Amino acid replacements in a minibinder against TsaE

The target is the bacterial tRNA threonylcarbamoyladenosine biosynthesis protein TsaE.

Target sequence: MRIELIDESMTRKLGKALARSCPEAPFLVTLTGNLGAGKSHLARAFLKKLGVTDAIPSPTYTLCETYLIRKQLTVSHMDLYRLEDPEELELMGFRDMLDRQGLLIEWPERAGPLLPAADLDLHLMWHDEGRLCALYAKSEKGEQWLDKLKVPKAE

Starting binder sequence: SLEARIRRTGRRLAAEKLAELEAELGAENVRFLGLAPTIKGDDIVHGFMFTHRTASGRIRYILIYVTTPKN

Predicted complex (target, then binder):
Amino acid sequence: MRIELIDESMTRKLGKALARSCPEAPFLVTLTGNLGAGKSHLARAFLKKLGVTDAIPSPTYTLCETYLIRKQLTVSHMDLYRLEDPEELELMGFRDMLDRQGLLIEWPERAGPLLPAADLDLHLMWHDEGRLCALYAKSEKGEQWLDKLKVPKAE
Amino acid sequence: SLEARIRRTGRRLAAEKLAELEAELGAENVRFLGLAPTIKGDDIVHGFMFTHRTASGRIRYILIYVTTPKN
């Protein structure tokens, strides 16, 4: 599935639409694409729709931020850009997170073999004056998630 | 041994980084989770993992690297 994101507002609308059709945890979403392609904007819009209401400033060395959305839903937003050795994810209990939480992971390739197949893989790239998001379902949960997705429209 | 020196250096650096984070963020809000040294050529890359509980109650995972010579 490919969605043209003509501006930043469309990126936020896509994040909100994904949150509205979000399955129960655990789920894994990977975010790939060019620097400045809107990965963090999409992730923040997703979290905001789930109930995160404040600005999300983080120190430059923050690997992961974990949000307790509600009793049965914890979501972690991870940025693996600075990860030097995938085995370091074991120090944070990454396997337990995969089994229990919703995960939004930027720069997933840095995790190497520790990262299983995602439910959804989102690839954001520059396209003309805006962005393009290619959405790939990698599991049955991911396929059902996309089936329920209401594709946002400009305007 | 080299292994013993790496562990001793790593523990010292971890204690220093923990003290720095505690001074910045509050001791009750920071925990040390562990260290992972990696030999890269003539260098040792020490990785340190911490948690920070923010004022809003969120949990942040902080990864810090310090590089030292192998010899």

Every structure and change in binding described here is a computed prediction, not a measurement.

Binder I59 makes a backbone-to-backbone hydrogen bond with target T66. If you tried I59V, what outcome for binding would you anticipate?

Result: Essentially no predicted change, so the starting design remains the parent sequence. Valine keeps the bond, although binder R58 stops packing against target E65. A smaller beta-branched residue probably supports this strand just as well.

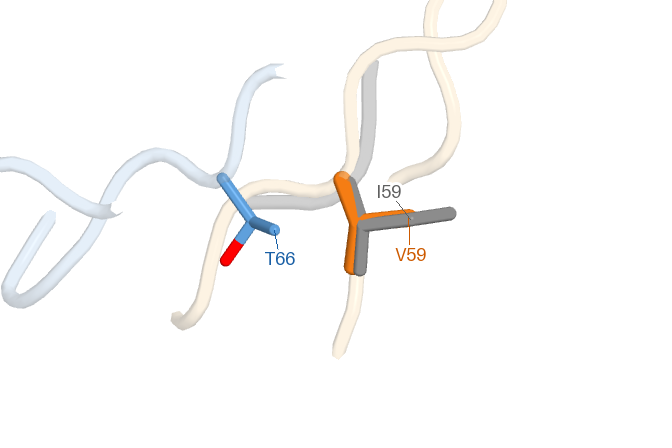
I59V beside target T66, with the old side chain in gray, the new one in orange and the target in blue. The close-ups each come from a single predicted structure, whose polar contacts are dashed; a bond that most other predictions lack is treated as absent in the text.

Binder R58 forms salt bridges with target D54 and E65 and rests against E65 and Y67. Does R58A affect how the binder binds the target?

Result: It seems to: predicted binding improves, and this variant becomes the parent sequence. Alanine retains only the contact with target Y67. The salt bridges may not repay the cost of immobilizing and desolvating a long, charged side chain.

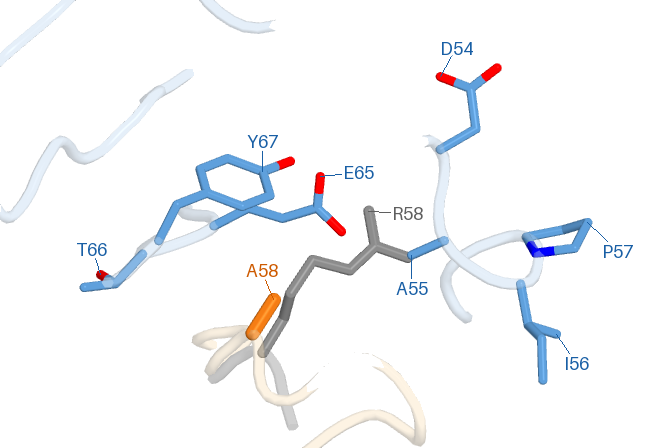
R58A with target D54, E65, Y67 and their neighbors.

Binder K40 makes a salt bridge with target E84. Does K40Y hurt or help binding?

Result: It is predicted to hurt badly and is not kept. The variant cannot be placed reliably on the target, so its contacts are unknown. Losing a positive charge beside an acidic loop is a plausible cause.

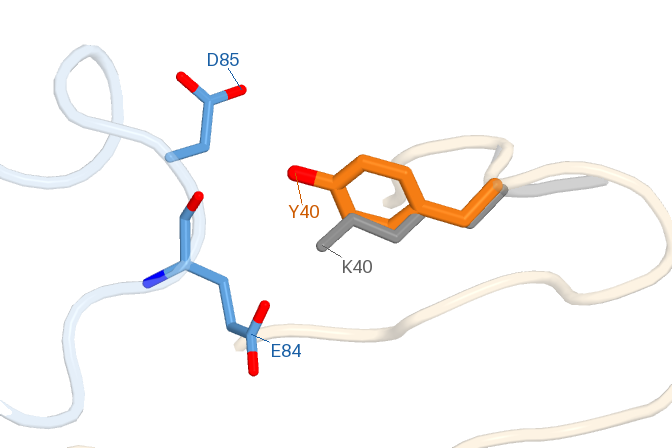
K40Y laid onto the parent's pose, near target E84 and D85.

Binder Y61 pairs its backbone with target L63 and C64 and lies against C64, M92 and M97. Binder Y65 hydrogen-bonds to target E88 and the E84 backbone, while binder S56 has no lasting contact. What consequence do you predict for target engagement from S56V, Y61L and Y65K together?

Result: Probably much weaker engagement, and the parent sequence stands. No dependable bound arrangement emerges. Losing the aromatic ring at binder position 61 may matter, but the replacements cannot be judged separately.

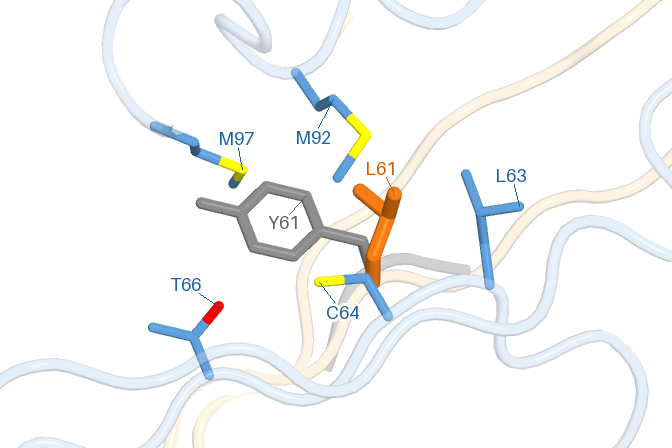
Y61L laid onto the parent's pose, near target C64, M92 and M97.

Binder A58 touches target Y67, binder Y61 covers target C64, M92 and M97, and binder S56 sits in a loop without a regular partner. After S56I, A58S and Y61V, how well does this binder bind?

Result: Probably far less well than before, and the variant is dropped. Its placement is again uncertain, this time with binder Y65 intact. That adds to the suspicion that binder Y61 matters, though both variants also alter position 56.

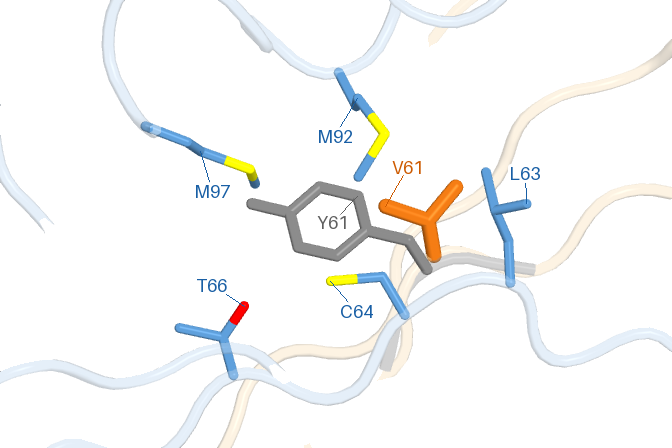
Y61V laid onto the parent's pose, near target C64, M92 and M97.

Binder Y65 leans on target E84 and E88, hydrogen-bonding to the backbone of the former and the side chain of the latter. What do you predict Y65R does to complex formation?

Result: It is predicted to leave complex formation about the same, so tyrosine stays. Arginine forms salt bridges with both glutamates and bonds to the backbone of target R82. These gains may simply offset the lost tyrosine contacts and reduced packing on target L63.

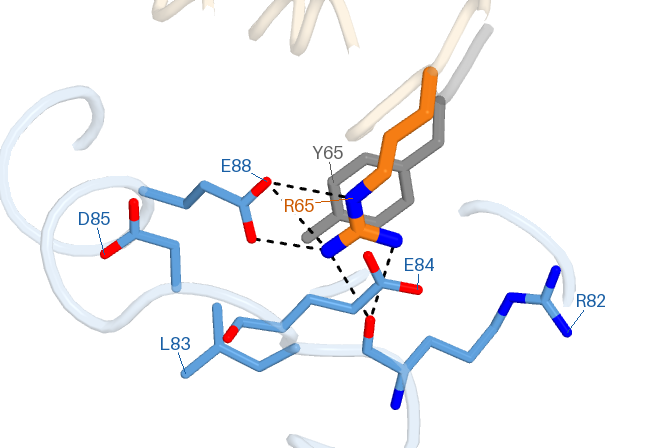
Y65R with target R82, E84 and E88.

Binder A36 only grazes target E88 and L91. If you tried A36K, what outcome for binding would you anticipate?

Result: A predicted improvement, and A36K joins the parent sequence. Lysine forms a salt bridge with target D85 and lies along E87 and E88. Its reach and positive charge probably suit this acidic stretch, which alanine is too short to engage.

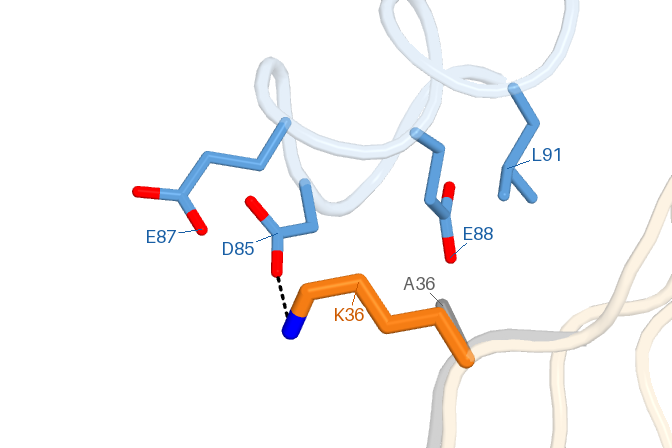
A36K with target D85, E87, E88 and L91.

Binder L35 makes only glancing contact with target L91. Does L35F affect how the binder binds?

Result: It doesn't appear to in the prediction, and leucine is retained. Phenylalanine also just brushes target L91, so its extra hydrophobic surface seems to go unused.

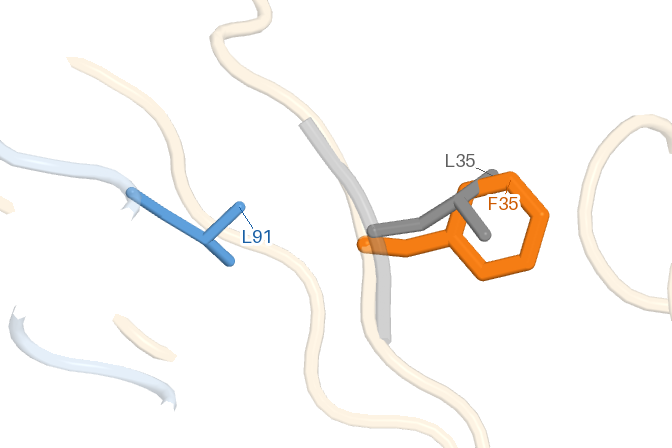
L35F beside target L91.

Binder R60 forms a salt bridge with target E65, touches T62 and bonds to the I56 backbone. Binder Y61 covers target C64, M92 and M97, and binder L63 meets target L63. Do R60V, Y61R and L63M together hurt or help binding?

Result: They hurt predicted binding greatly and are discarded. Binder V60 hardly reaches the target. Binder R61 keeps the backbone pairing and bonds to target T66 but loses M97, while binder M63 adds contacts with target Y61 and E88. Placing a charge against a nonpolar patch could be costly, although no single replacement can be blamed.

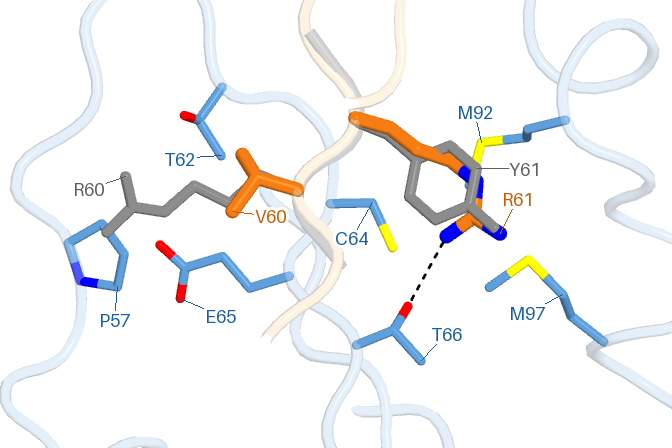
Y61R and R60V with target T62, C64, E65, T66, M92 and M97.

Binder K36 pairs with the charge of target D85 and runs alongside E87 and E88. What consequence do you predict for target engagement from K36G?

Result: Probably much weaker engagement, so lysine stays. Glycine holds no persistent contact, and binder M49 loses its packing against target L63. Besides removing reach and charge, glycine may loosen the binder's first strand.

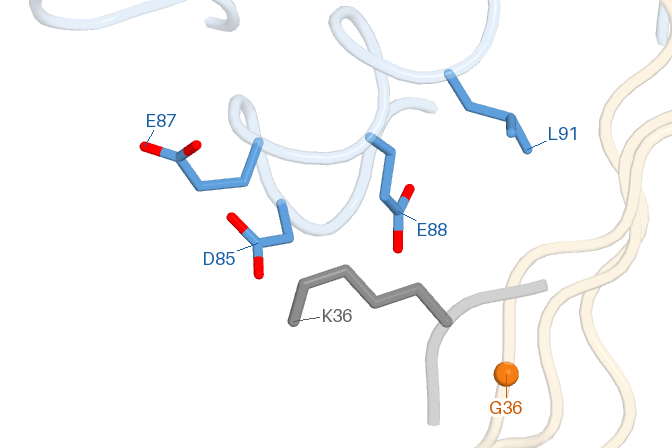
K36G with target D85, E87, E88 and L91.

Binder A58 sits against target Y67. After A58K, how well does this binder bind?

Result: Probably less well than before, and alanine is kept. Lysine restores the salt bridges to target D54 and E65 that arginine makes in the starting design. Both long, positive residues rank below alanine, which suggests that these bridges cost more than they return.

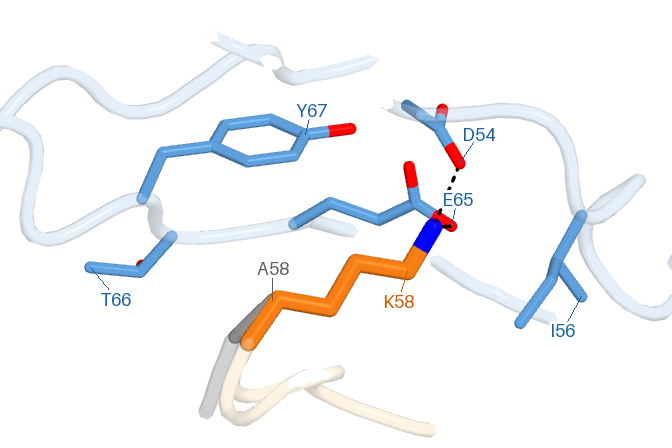
A58K with target D54, E65 and Y67.

Binder I59 pairs with target T66 through its backbone. What do you predict I59H does to complex formation?

Result: Complex formation is predicted to be disfavored, and the parent sequence is unchanged. The backbone bond survives, but binder Y61 loses touch with target M97. Histidine may brace the strand less well than beta-branched isoleucine or valine.

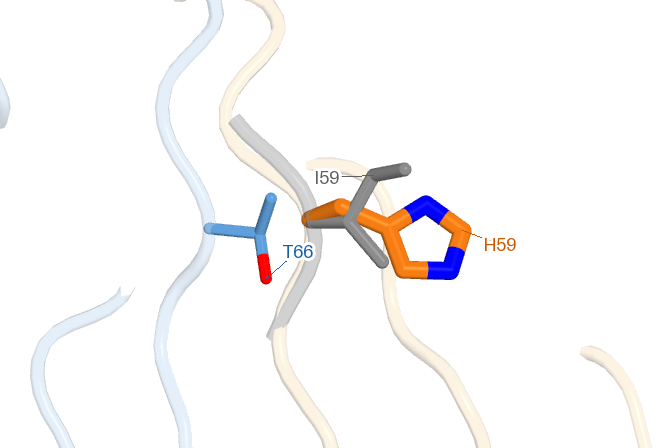
I59H beside target T66.

Binder Y65 both packs and hydrogen-bonds at target E84 and E88. If you tried Y65N, what outcome for binding would you anticipate?

Result: Essentially no predicted change, and tyrosine remains. Asparagine gives up target E88 but still touches E84 and bonds to the R82 backbone. Binder V45 and L63 pick up contacts with target E84 and E88, respectively, which may compensate.

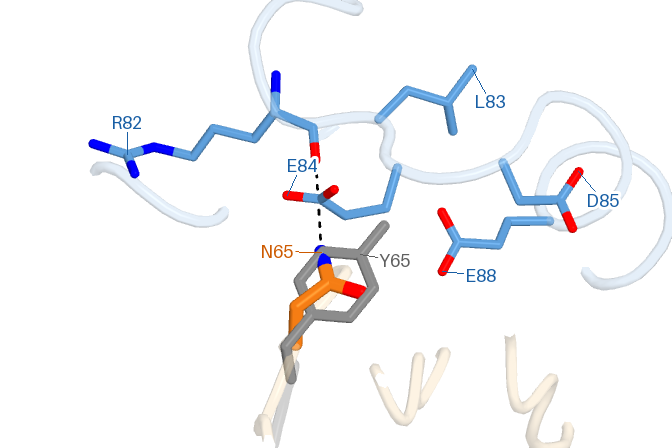
Y65N with target R82, E84 and E88.

The binder's loop residue S56 has no consistent contact with the target. Does S56H affect how the binder binds?

Result: It doesn't appear to alter predicted binding, so serine stays. Histidine only skims target D54, probably too lightly to matter.

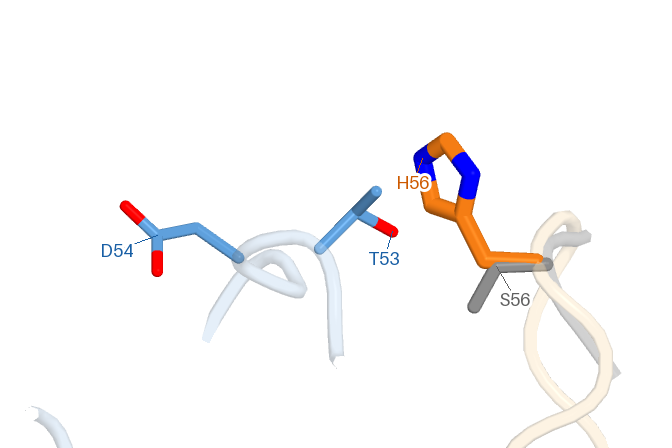
S56H near target T53 and D54.

Binder I62 lies just within reach of target T60 and Y61. Does I62Y hurt or help binding?

Result: It is predicted to help, and it enters the parent sequence. Tyrosine settles against target P59, Y61 and T62, its broad ring probably covering this loop better than isoleucine can. Binder R60 gains contact with target S58 and binder L63 with target E88, while binder Y61 loses target M97.

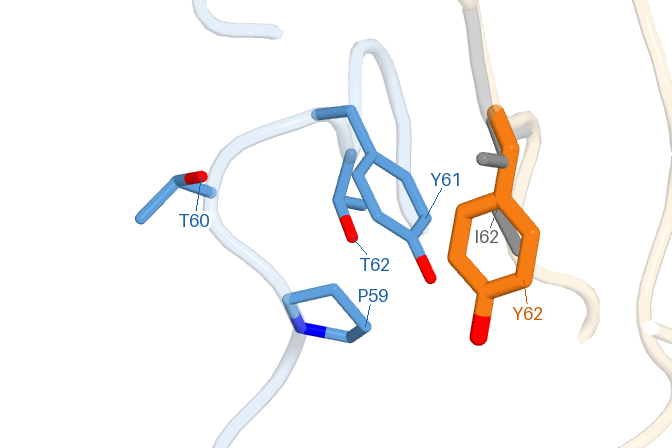
I62Y with target P59, T60, Y61 and T62.

Binder G47 scarcely meets target E88, and binder I59 pairs with target T66. Binder R60 contacts target I56, S58 and T62 and forms a salt bridge with E65. What consequence do you predict for target engagement from G47H, I59W and R60N together?

Result: Probably much weaker engagement, and none is carried forward. Binder H47 hydrogen-bonds to target E88, and binder W59 and N60 bond to target T66. However, the E65 salt bridge disappears, binder K36 stops packing against target E87 and E88, and binder M49 leaves target L63. The added bulk may shift the binder's sheet, though the individual effects are unresolved.

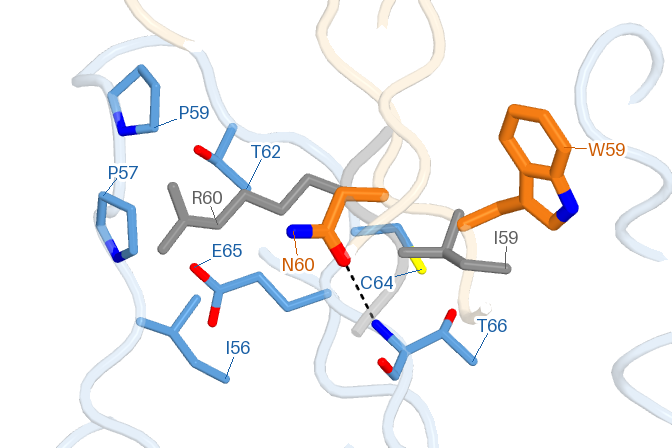
R60N and I59W with target I56, T62, E65 and T66.

Binder L35 and T38 lightly touch target L91 and D85, respectively, and binder T54 has no stable target contact. After L35S, T38R and T54L, how well does this binder bind?

Result: Probably better than before, and this variant becomes the parent sequence. Binder R38 forms salt bridges with target E84 and E88, whereas binder S35 and L54 only graze the target. Binder K36 trades its bridge to target D85 for packing on L91, and binder K40 loses its bridge to target E84. Arginine taking over the acidic patch is a plausible explanation, but it is never tested alone.

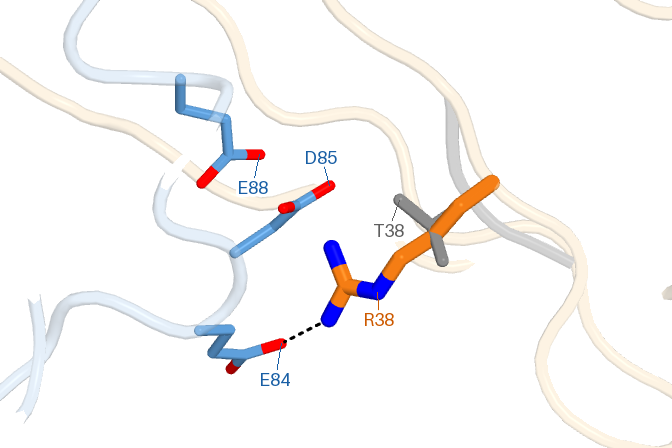
T38R with target E84, D85 and E88.

Binder R60 bonds to the backbone of target I56, rests on S58, T62 and E65, and forms a salt bridge with E65. What do you predict R60L does to complex formation?

Result: It is predicted to leave complex formation essentially unaffected, and arginine is retained. Leucine fits against target I56, P57 and E65, so nonpolar packing can apparently stand in for the polar bonds.

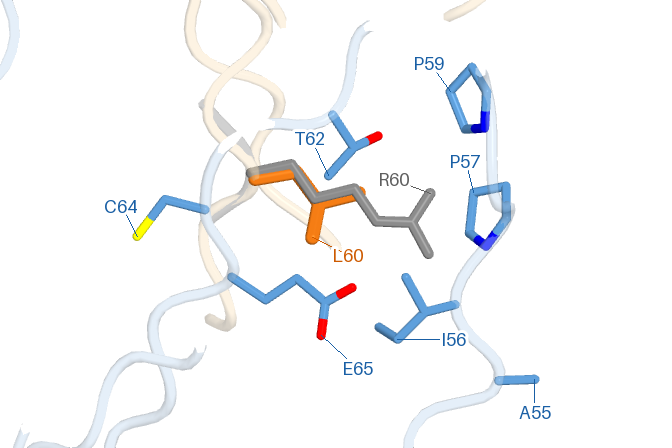
R60L with target I56, P57, T62 and E65.

The best design overall carries L35S, A36K, T38R, T54L, R58A and I62Y. It is predicted to bind far better than the starting design, and its interface is modelled with confidence.

Final binder sequence: SLEARIRRTGRRLAAEKLAELEAELGAENVRFLGSKPRIKGDDIVHGFMFTHRLASGAIRYYLIYVTTPKN

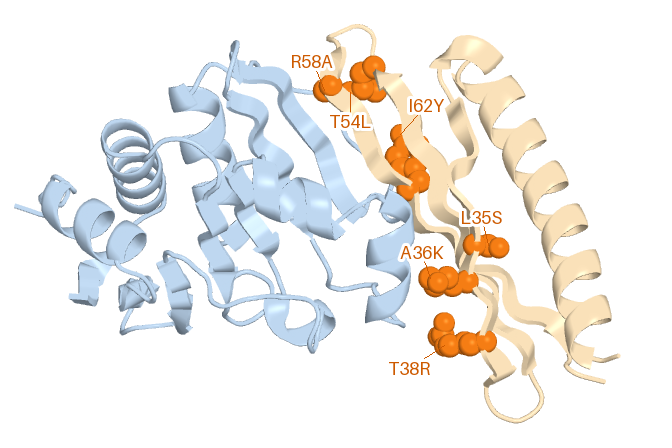
The whole final complex, with the target in pale blue, the binder in pale orange and side chains that differ from the start as orange spheres.

What does this target want from a binder? The predictions favor a strand whose backbone, at binder positions 59, 61 and 63, pairs with the target between Y61 and T66. Beta-branched isoleucine or valine suits binder position 59. Tyrosine at binder position 62 covers the target loop from P59 to T62, while binder M49, Y61 and L63 cover the largely nonpolar surface of target L63, C64, L91 and M92. Every variant replacing binder Y61 fares far worse, although each carries other replacements too.

Opposite the target's acidic stretch from E84 to E88, the predictions favor long, positive side chains on the binder's first strand: lysine at 36, with K40 or R38 reaching target E84. Binder position 58 does best with a small alanine. There is more freedom at binder position 60, which accepts arginine or leucine, and at 65, which accepts tyrosine, arginine or asparagine.

In the binder, the predictions argue against glycine at 36, tyrosine at 40, histidine at 59, and arginine or lysine at 58, even though those last two form salt bridges with the target.